Mutational analysis of a minibinder against an archaeal dCTP deaminase

The target is an archaeal dCTP deaminase (dUMP-forming).

Target sequence: MPKEEDIGAAGVDLTLDSKFWVFKDDLQGKTVDLSRLGFREATKEVRQKSITLEPGEMCLGITKEKITLPPDIMGSLEGRSRYARMGLAVHITSSLVQPGSSNHQVLEIVNFAPFAITIKEGMKISQVVFERLETRSTKPYALFGSIAKKQ

Starting 85-residue minibinder: MSDLDRRLQRRLRHLRDRSSTGQIKGNTVTVAFLADRNGEAALIVTVRDDATGDITIYLITNEADLLRRFSEEDADAIIELVEMI

Co-folded model of the target and the binder:
Amino acid sequence: MPKEEDIGAAGVDLTLDSKFWVFKDDLQGKTVDLSRLGFREATKEVRQKSITLEPGEMCLGITKEKITLPPDIMGSLEGRSRYARMGLAVHITSSLVQPGSSNHQVLEIVNFAPFAITIKEGMKISQVVFERLETRSTKPYALFGSIAKKQ
Amino acid sequence: MSDLDRRLQRRLRHLRDRSSTGQIKGNTVTVAFLADRNGEAALIVTVRDDATGDITIYLITNEADLLRRFSEEDADAIIELVEMI
């Protein structure tokens, strides 16, 4: 049962979709020049209910949910601590969700554990936390003014 | 910040743990309040297209945001769901 937080932002859980991008097999063991080869050329898209990552392996995933933000709000994609403690990363760098955007979120999923990890469609793989870019509203209840009057 | 504002902020934080779900034109719509990282209240509107399973999460910070994303009719239905939280 989730415990109520006294302070701070709450995250919205995001679920893993069945679409993945995996590195092409013919790249294994080779040296890749990143100035010449991009991720689109290096990966293939697959659709499957799960993927198993060997130690050190990564794939790209994507969220089932599309996140739609107003122009003055940004988001930060974050992993879940329970999975991070098992060696599963869901982004290599901080992943900013742009203000005003309306997109599914691509994840860089890496297995840093010394054992294989299976991830599955539908699992709560990450979360997003929101932040306002300008001075916050001075009337938080005014957000729902018409709602308050109906009550 | 007034005493009233502090009490409203506490109520909005408490309401974060609750949601309301209903049907709007073939979509399953769930609404809940959320505090952003600055402690400001926002409305989360999660829309699942029942035919396709597509899920969109809208962050709504004011009525203009709601009307930008939804027709006036759908916005009214969403507000009714919020009243049930």
């Amino acid at each position: 049962m989730p415990k109520e937080e006294d302070i701070g932002a709450a995250g919205v859980d995001l679920t893993l979709d069945s679409k993945f991008w995996v590195f092409k097999d013919d790249l294994q063991g080779k040296t890749v020049d990143l100035s010449r080869l991009g991720f689109r050329e290096a990966t293939k898209e697959v659709r499957q209910k799960s993927i198993t990552l060997e130690p050190g392996e990564m794939c790209l995933g994507i969220t089932k949910e599309k996140i739609t933000l107003p122009p003055d709000i940004m988001g930060s994609l974050e992993g879940r601590s329970r999975y991070a403690r098992m060696g599963l990363a869901v982004h290599i760098t901080s992943s900013l969700v742009q203000p005003g955007s309306s997109n599914h979120q691509v994840l860089e999923i890496v297995n840093f554990a010394p054992f294989a990890i299976t991830i599955k469609e539908g699992m709560k793989i990450s979360q997003v936390v929101f932040e306002r870019l300008e001075t916050r509203s001075t009337k938080p209840y005014a957000l729902f003014g018409s709602i308050a009057k109906k009550q | 910040m007034s005493d009233l504002d502090r009490r409203l902020q506490r109520r909005l934080r408490h309401l974060r743990d609750r949601s309301s779900t209903g049907q709007i034109k073939g979509n399953t719509v769930t609404v809940a309040f959320l505090a952003d990282r600055n402690g400001e209240a926002a409305l989360i509107v999660t829309v699942r297209d029942d035919a396709t399973g597509d899920i969109t999460i809208y962050l709504i910070t004011n009525e203009a945001d709601l009307l930008r994303r939804f027709s006036e009719e759908d916005a009214d239905a969403i507000i009714e769901l919020v009243e049930m939280i």

All structures and effects on binding described here are computational predictions, not measurements.

1. Introduced into the binder, D36Y gives a predicted affinity that is roughly conserved. In binder strand 2, D36 lies against target F130 and forms a salt bridge with R132. Tyrosine instead meets target I73 and hydrogen-bonds to R132, while the pose shifts and binder R37 loses its salt bridge to target E78. Gains and losses may cancel. The starting design remains the running best.

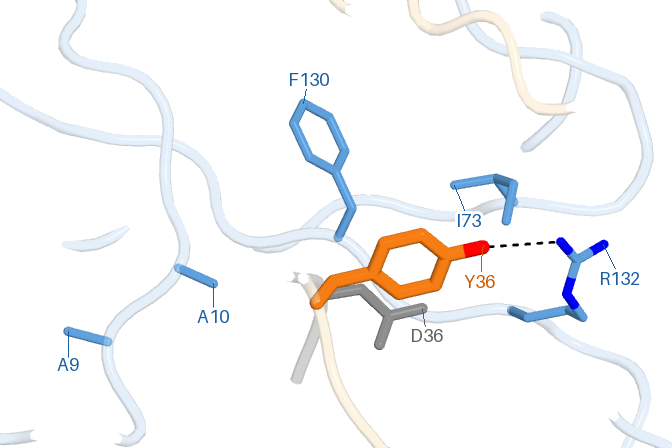
D36Y near target I73, F130 and R132, with the old side chain gray, the new one orange and target residues blue. In every panel, a dashed line is a polar contact in that particular model; a bond that most other predictions lack is treated as absent in the text.

2. Change: R37L/A41Y. Predicted effect on the binder's hold on the target: neither tighter nor looser. Binder loop residue R37 pairs with target E78, hydrogen-bonds to the F130 backbone and touches A9, V129 and E131; leucine keeps none of this. In strand 3, Y41 trades a backbone hydrogen bond to target R132 for glancing contact with R132 and F144. The pose shifts, and the contacts do not explain why the losses cost so little. Neither mutation is kept.

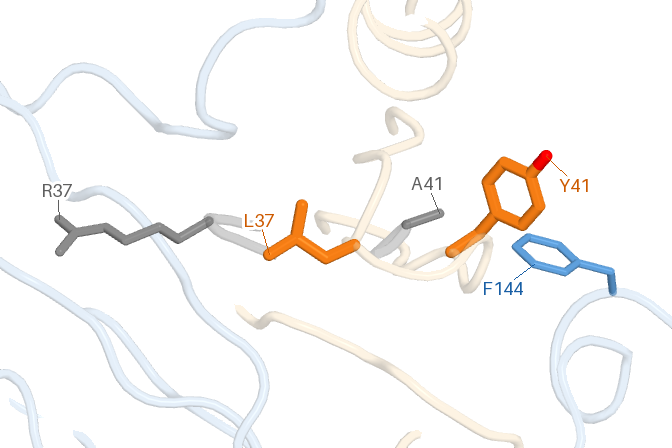
R37L/A41Y with target F144, the old binder overlaid on the new pose.

3. L43F/D65I leaves modelled binding to the target essentially unchanged. Binder position 43, in strand 3, has no stable target contact with either hydrophobic side chain. In helix 2, isoleucine loses the contact that D65 makes with target P70. The binder adopts a different pose without evident benefit, and the pair is dropped.

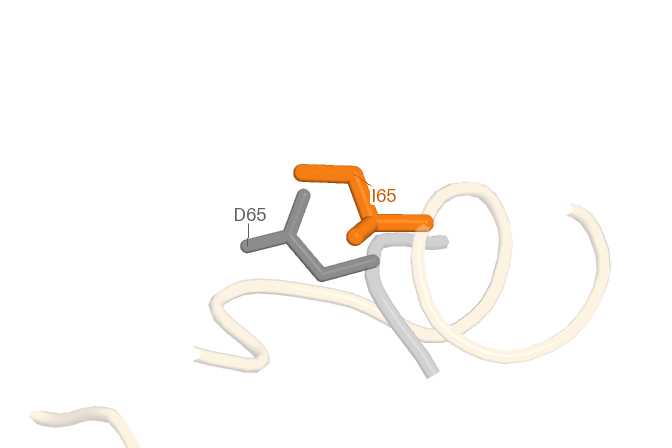
D65I, with the old binder overlaid on the new pose and no target residue near enough to draw.

4. The H14R mutation spares predicted affinity for the target. Neither histidine nor arginine at this binder loop position engages the target consistently, so the added positive charge appears to find no partner. H14 stays.

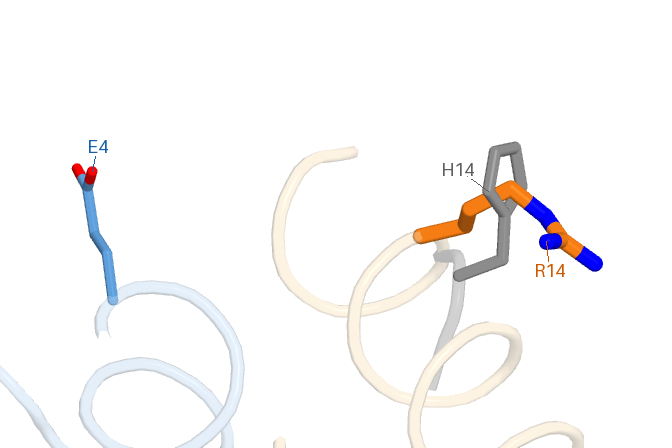
H14R with target E4.

5. Binding is computed for R37K, which neither helps nor hurts. Lysine retains the contacts with target A9, V129 and E131 and the backbone hydrogen bond to F130, but loses the salt bridge to E78. Binder D36 also parts from target F130. As mutant 2 suggests, the E78 salt bridge seems dispensable in this background. R37 is retained.

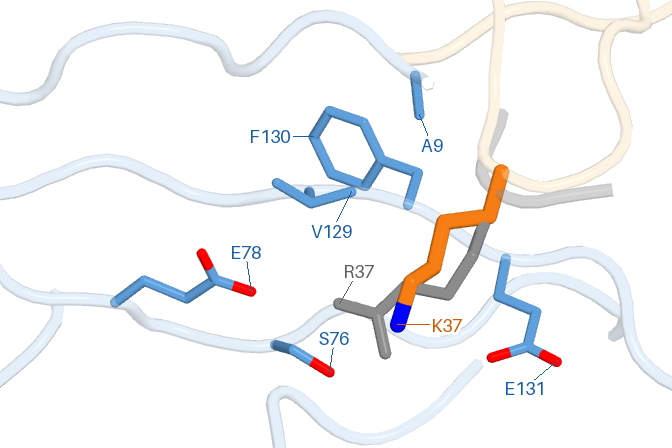
R37K among target A9, E78, V129, F130 and E131.

6. Swapping in L8Y/L43T is expected to leave the design a weaker binder. Binder position 8, in helix 1, has no persistent target contact before or after. The pose shifts, bringing binder T43 against target L143 and binder A41 against target P140. These added contacts do not explain the decline. Replacing either leucine might disturb the binder's own packing, but their effects cannot be separated. Both mutations are discarded.

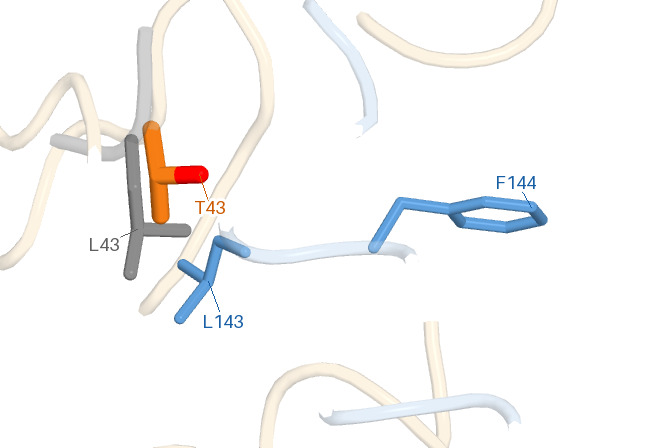
L43T beside target L143 and F144.

7. Introduced alone, L43K gives a predicted affinity that is compromised. Neither side chain steadily touches the target, yet the pose shifts: binder D36 loses target F130, and binder R37 loses target A9 and E78. With phenylalanine tolerated in mutant 3 and threonine present in the poorer mutant 6, position 43 plausibly needs a large hydrophobic residue to support the binding surface. L43 stays.

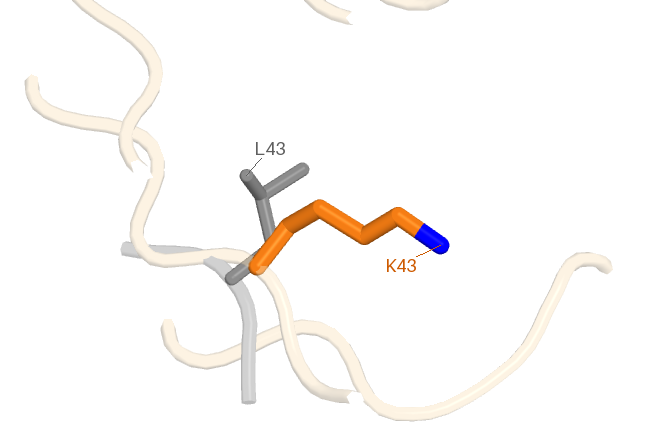
L43K, with the old binder overlaid on the new pose and no target residue within drawing range.

8. Change: E83A. Modelled effect on the binder's hold: no appreciable difference. E83, in binder helix 3, makes no lasting target contact, and alanine only grazes target Q151. Binder R37 loses its contact with target A9 at no apparent cost. The position seems peripheral, and the mutation is not adopted.

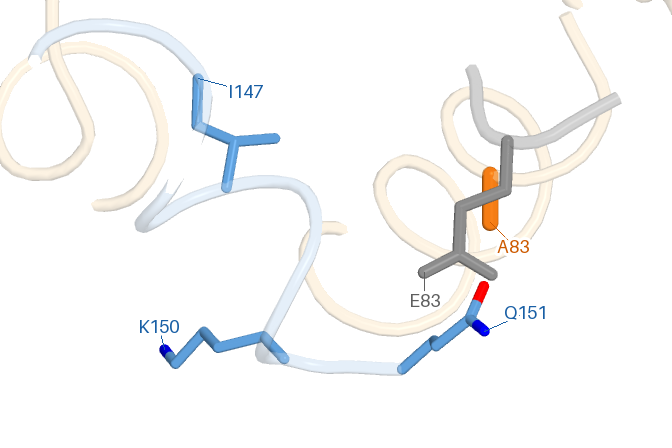
E83A with target I147, K150 and Q151.

9. I57S weakens predicted binding to the target. In binder strand 4, I57 forms backbone hydrogen bonds with target K66 and T68, and its side chain rests on E65 and I67. Serine preserves the backbone pairing but loses the packing; the pose shifts, and binder L34 leaves target A10. The paired strands probably need nonpolar support that a small polar side chain cannot supply. I57 is retained.

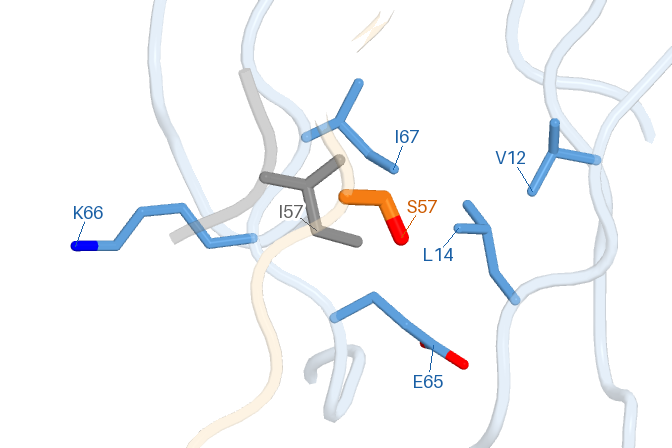
I57S facing target V12, L14, E65, K66 and I67.

10. The L15P mutation boosts predicted affinity for the target. L15, in a binder loop, has no regular partner on the target, whereas proline settles against target A9 in a shifted pose. Proline restricts backbone rotation and may hold this loop in a shape that suits the target's small alanine and glycine residues. The L15P mutant becomes the running best.

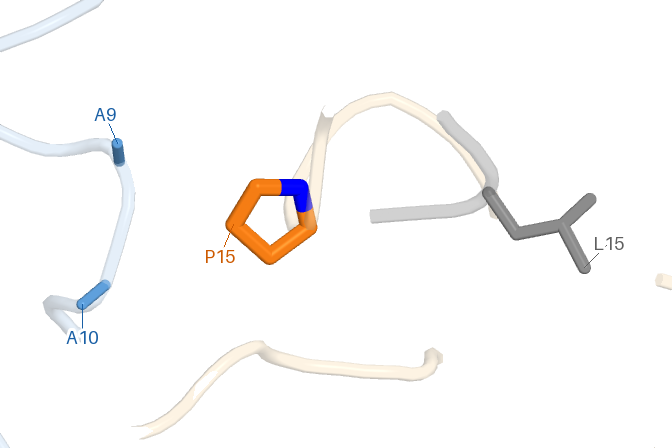
L15P beside target A9 and A10, the old binder overlaid on the new pose.

11. Binding is modelled for T56K/Y58F, which hurts it. In binder strand 4, T56 lies against target K66 and Y58 against target T68. The mutant takes a different pose, in which K56 only brushes T68 and F58 has no stable contact. Repulsion between the new lysine and target K66 could contribute, as could loss of the tyrosine hydroxyl, but neither is tested alone. The pair is rejected.

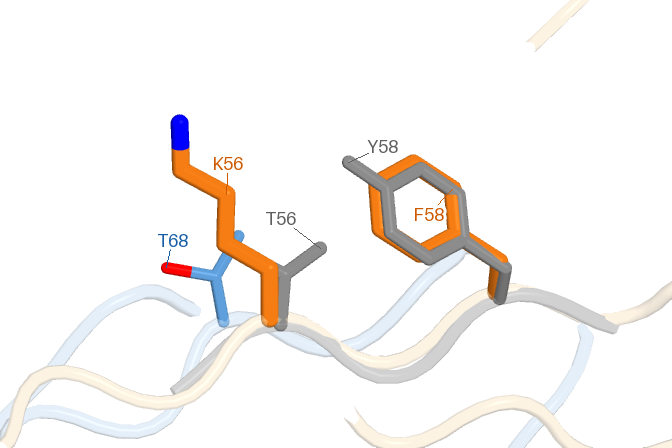
T56K/Y58F with target T68, the old binder overlaid on the new pose.

12. Swapping in R69N is predicted to leave the design a far stronger binder. In binder helix 2, R69 leans on target T68 and hydrogen-bonds to the backbone of target L69; asparagine only just reaches T68. As the pose shifts, binder R68 meets target P71 and binder T61 leaves target I73. Removing a long, charged side chain may let the helix seat better, although the contacts alone do not account for so large a gain. L15P/R69N becomes the running best.

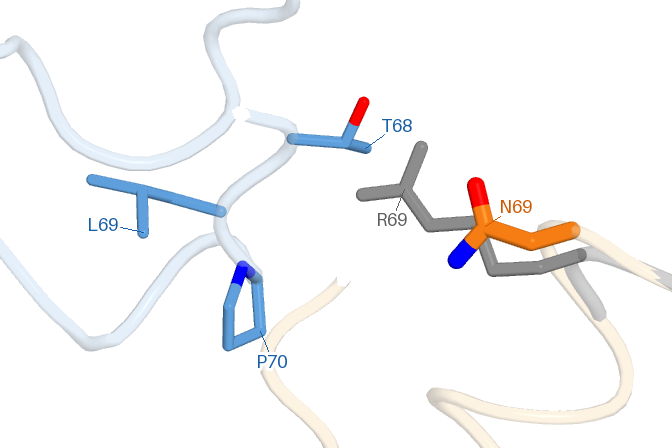
Binder R69N near target T68, L69 and P70.

13. Introduced into the running best, I57W gives a computed affinity that is severely compromised. Tryptophan keeps the backbone pairing with target K66 and T68 and the packing on E65 and I67, and extends to V12, L14 and V128. Binder L34, however, loses target A10. The large ring may crowd the site despite touching more of it. Together with I57S, this suggests a need for a medium-sized hydrophobic residue, and I57 stays.

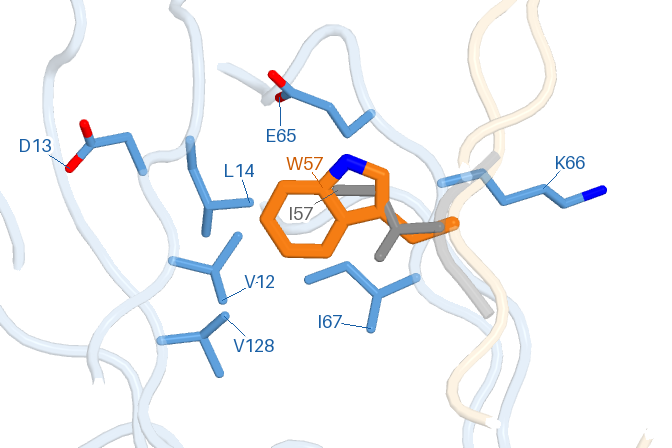
I57W among target V12, L14, E65, I67 and V128.

14. Change: A35L. Expected effect on the binder's hold: neither tighter nor looser. In the running best, A35 of strand 2 touches target I7, and leucine also reaches G8. Binder N38 gains a hydrogen bond to the target R132 backbone, but binder L34 loses target A10 and binder R37 loses a salt bridge to target E131. The exchange appears even, and A35 is kept.

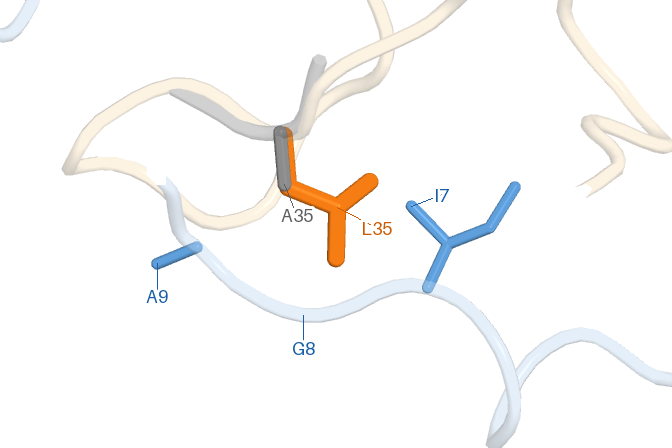
A35L beside target I7, G8 and A9.

15. L34V/D36L strengthens modelled binding to the target. In binder strand 2, V34 keeps target A10 and exchanges F130 for G11, while L36 stays on F130 and gives up aspartate's salt bridge to R132. Binder A35 gains a backbone hydrogen bond with target A9, and binder D17 and I44 reach target G8 and F130, respectively. Binder R37 loses target V129, and binder E40 and A41 lose contacts with target R132. The smaller valine may let the strand approach the target loop while leucine better suits the aromatic F130, but neither can be credited alone. Both join the running best.

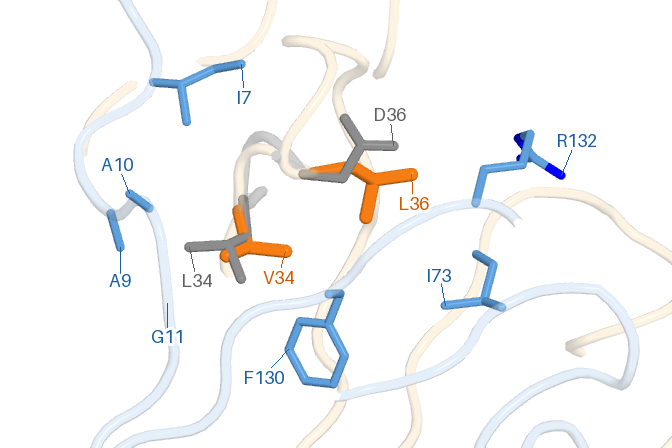
L34V/D36L with target A9, A10, G11, F130 and R132.

16. The R68V mutation spares computed affinity for the target. Valine in binder helix 2 loses arginine's contact with target P71, while binder T61 gains a hydrogen bond to target R132. The P71 contact that appears in mutant 12 is therefore unlikely to explain that gain by itself. R68 is retained.

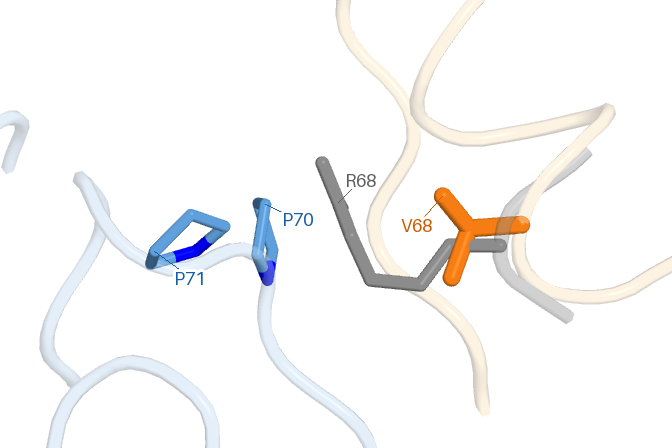
R68V near target P70 and P71.

17. Binding is predicted for D17G, which neither helps nor hurts. Binder loop residue D17 forms a backbone hydrogen bond with target D6 and lies against G8. Glycine keeps only a faint contact with D6, and binder A35 loses target I7. These interactions seem to contribute little, and the mutation is not carried forward.

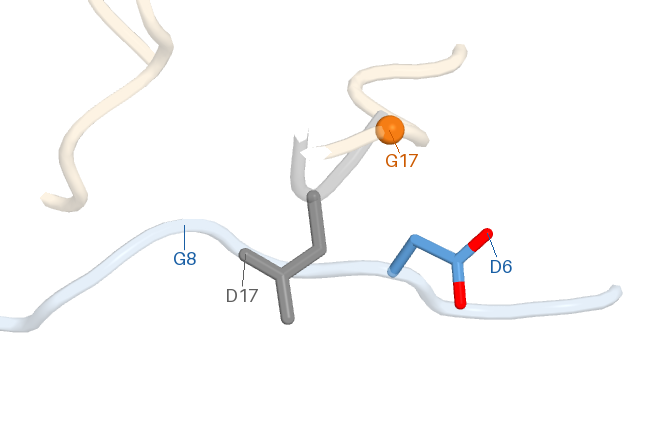
D17G with target D6 and G8.

18. Swapping in I44Y is expected to leave the design about as good a binder. I44, in binder strand 3, contacts target V12 and F130. Tyrosine keeps only V12, which binder V34 now also touches, perhaps compensating. The aromatic ring is accommodated without advantage, so I44 stays.

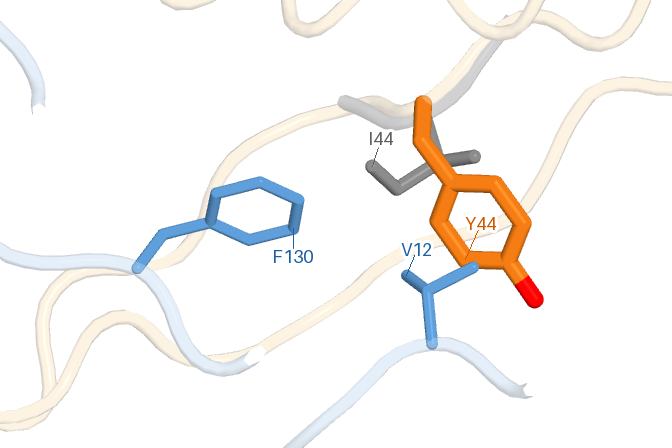
I44Y beside target V12 and F130.

The best design overall is L15P/L34V/D36L/R69N. It is predicted to bind far better than the starting design, and its interface is modelled with confidence.

Final sequence: MSDLDRRLQRRLRHPRDRSSTGQIKGNTVTVAFVALRNGEAALIVTVRDDATGDITIYLITNEADLLRNFSEEDADAIIELVEMI

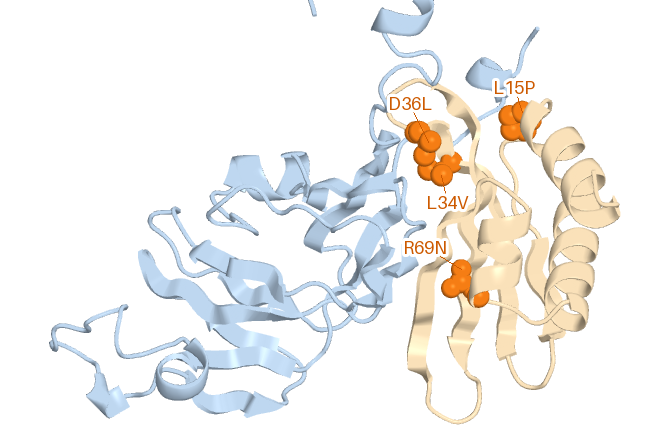
The final complex, with the target pale blue, the binder pale orange and side chains that differ from the start as orange spheres.

The predictions favor a binder whose strand 4 pairs with target K66 and T68 through the backbones of I55, I57 and L59, with T56 and Y58 packing alongside. Binder position 57 fares best with isoleucine, a medium-sized hydrophobic residue. Nonpolar side chains at binder positions 36, 44 and 59 cover target F130. Against the target loop from I7 to G11, the favored binder residues are compact: P15, A35 and V34, the last tested only together with L36. At binder position 69, short, neutral asparagine is strongly preferred to arginine. Binder R37 and E40 supply salt bridges in the final model, though the E78 pairing of R37 appears expendable in the starting background.

The predictions disfavor a small polar or very bulky residue at binder position 57, lysine at 43, and the pairs L8Y/L43T and T56K/Y58F. They appear to reward a close fit more than additional contacts.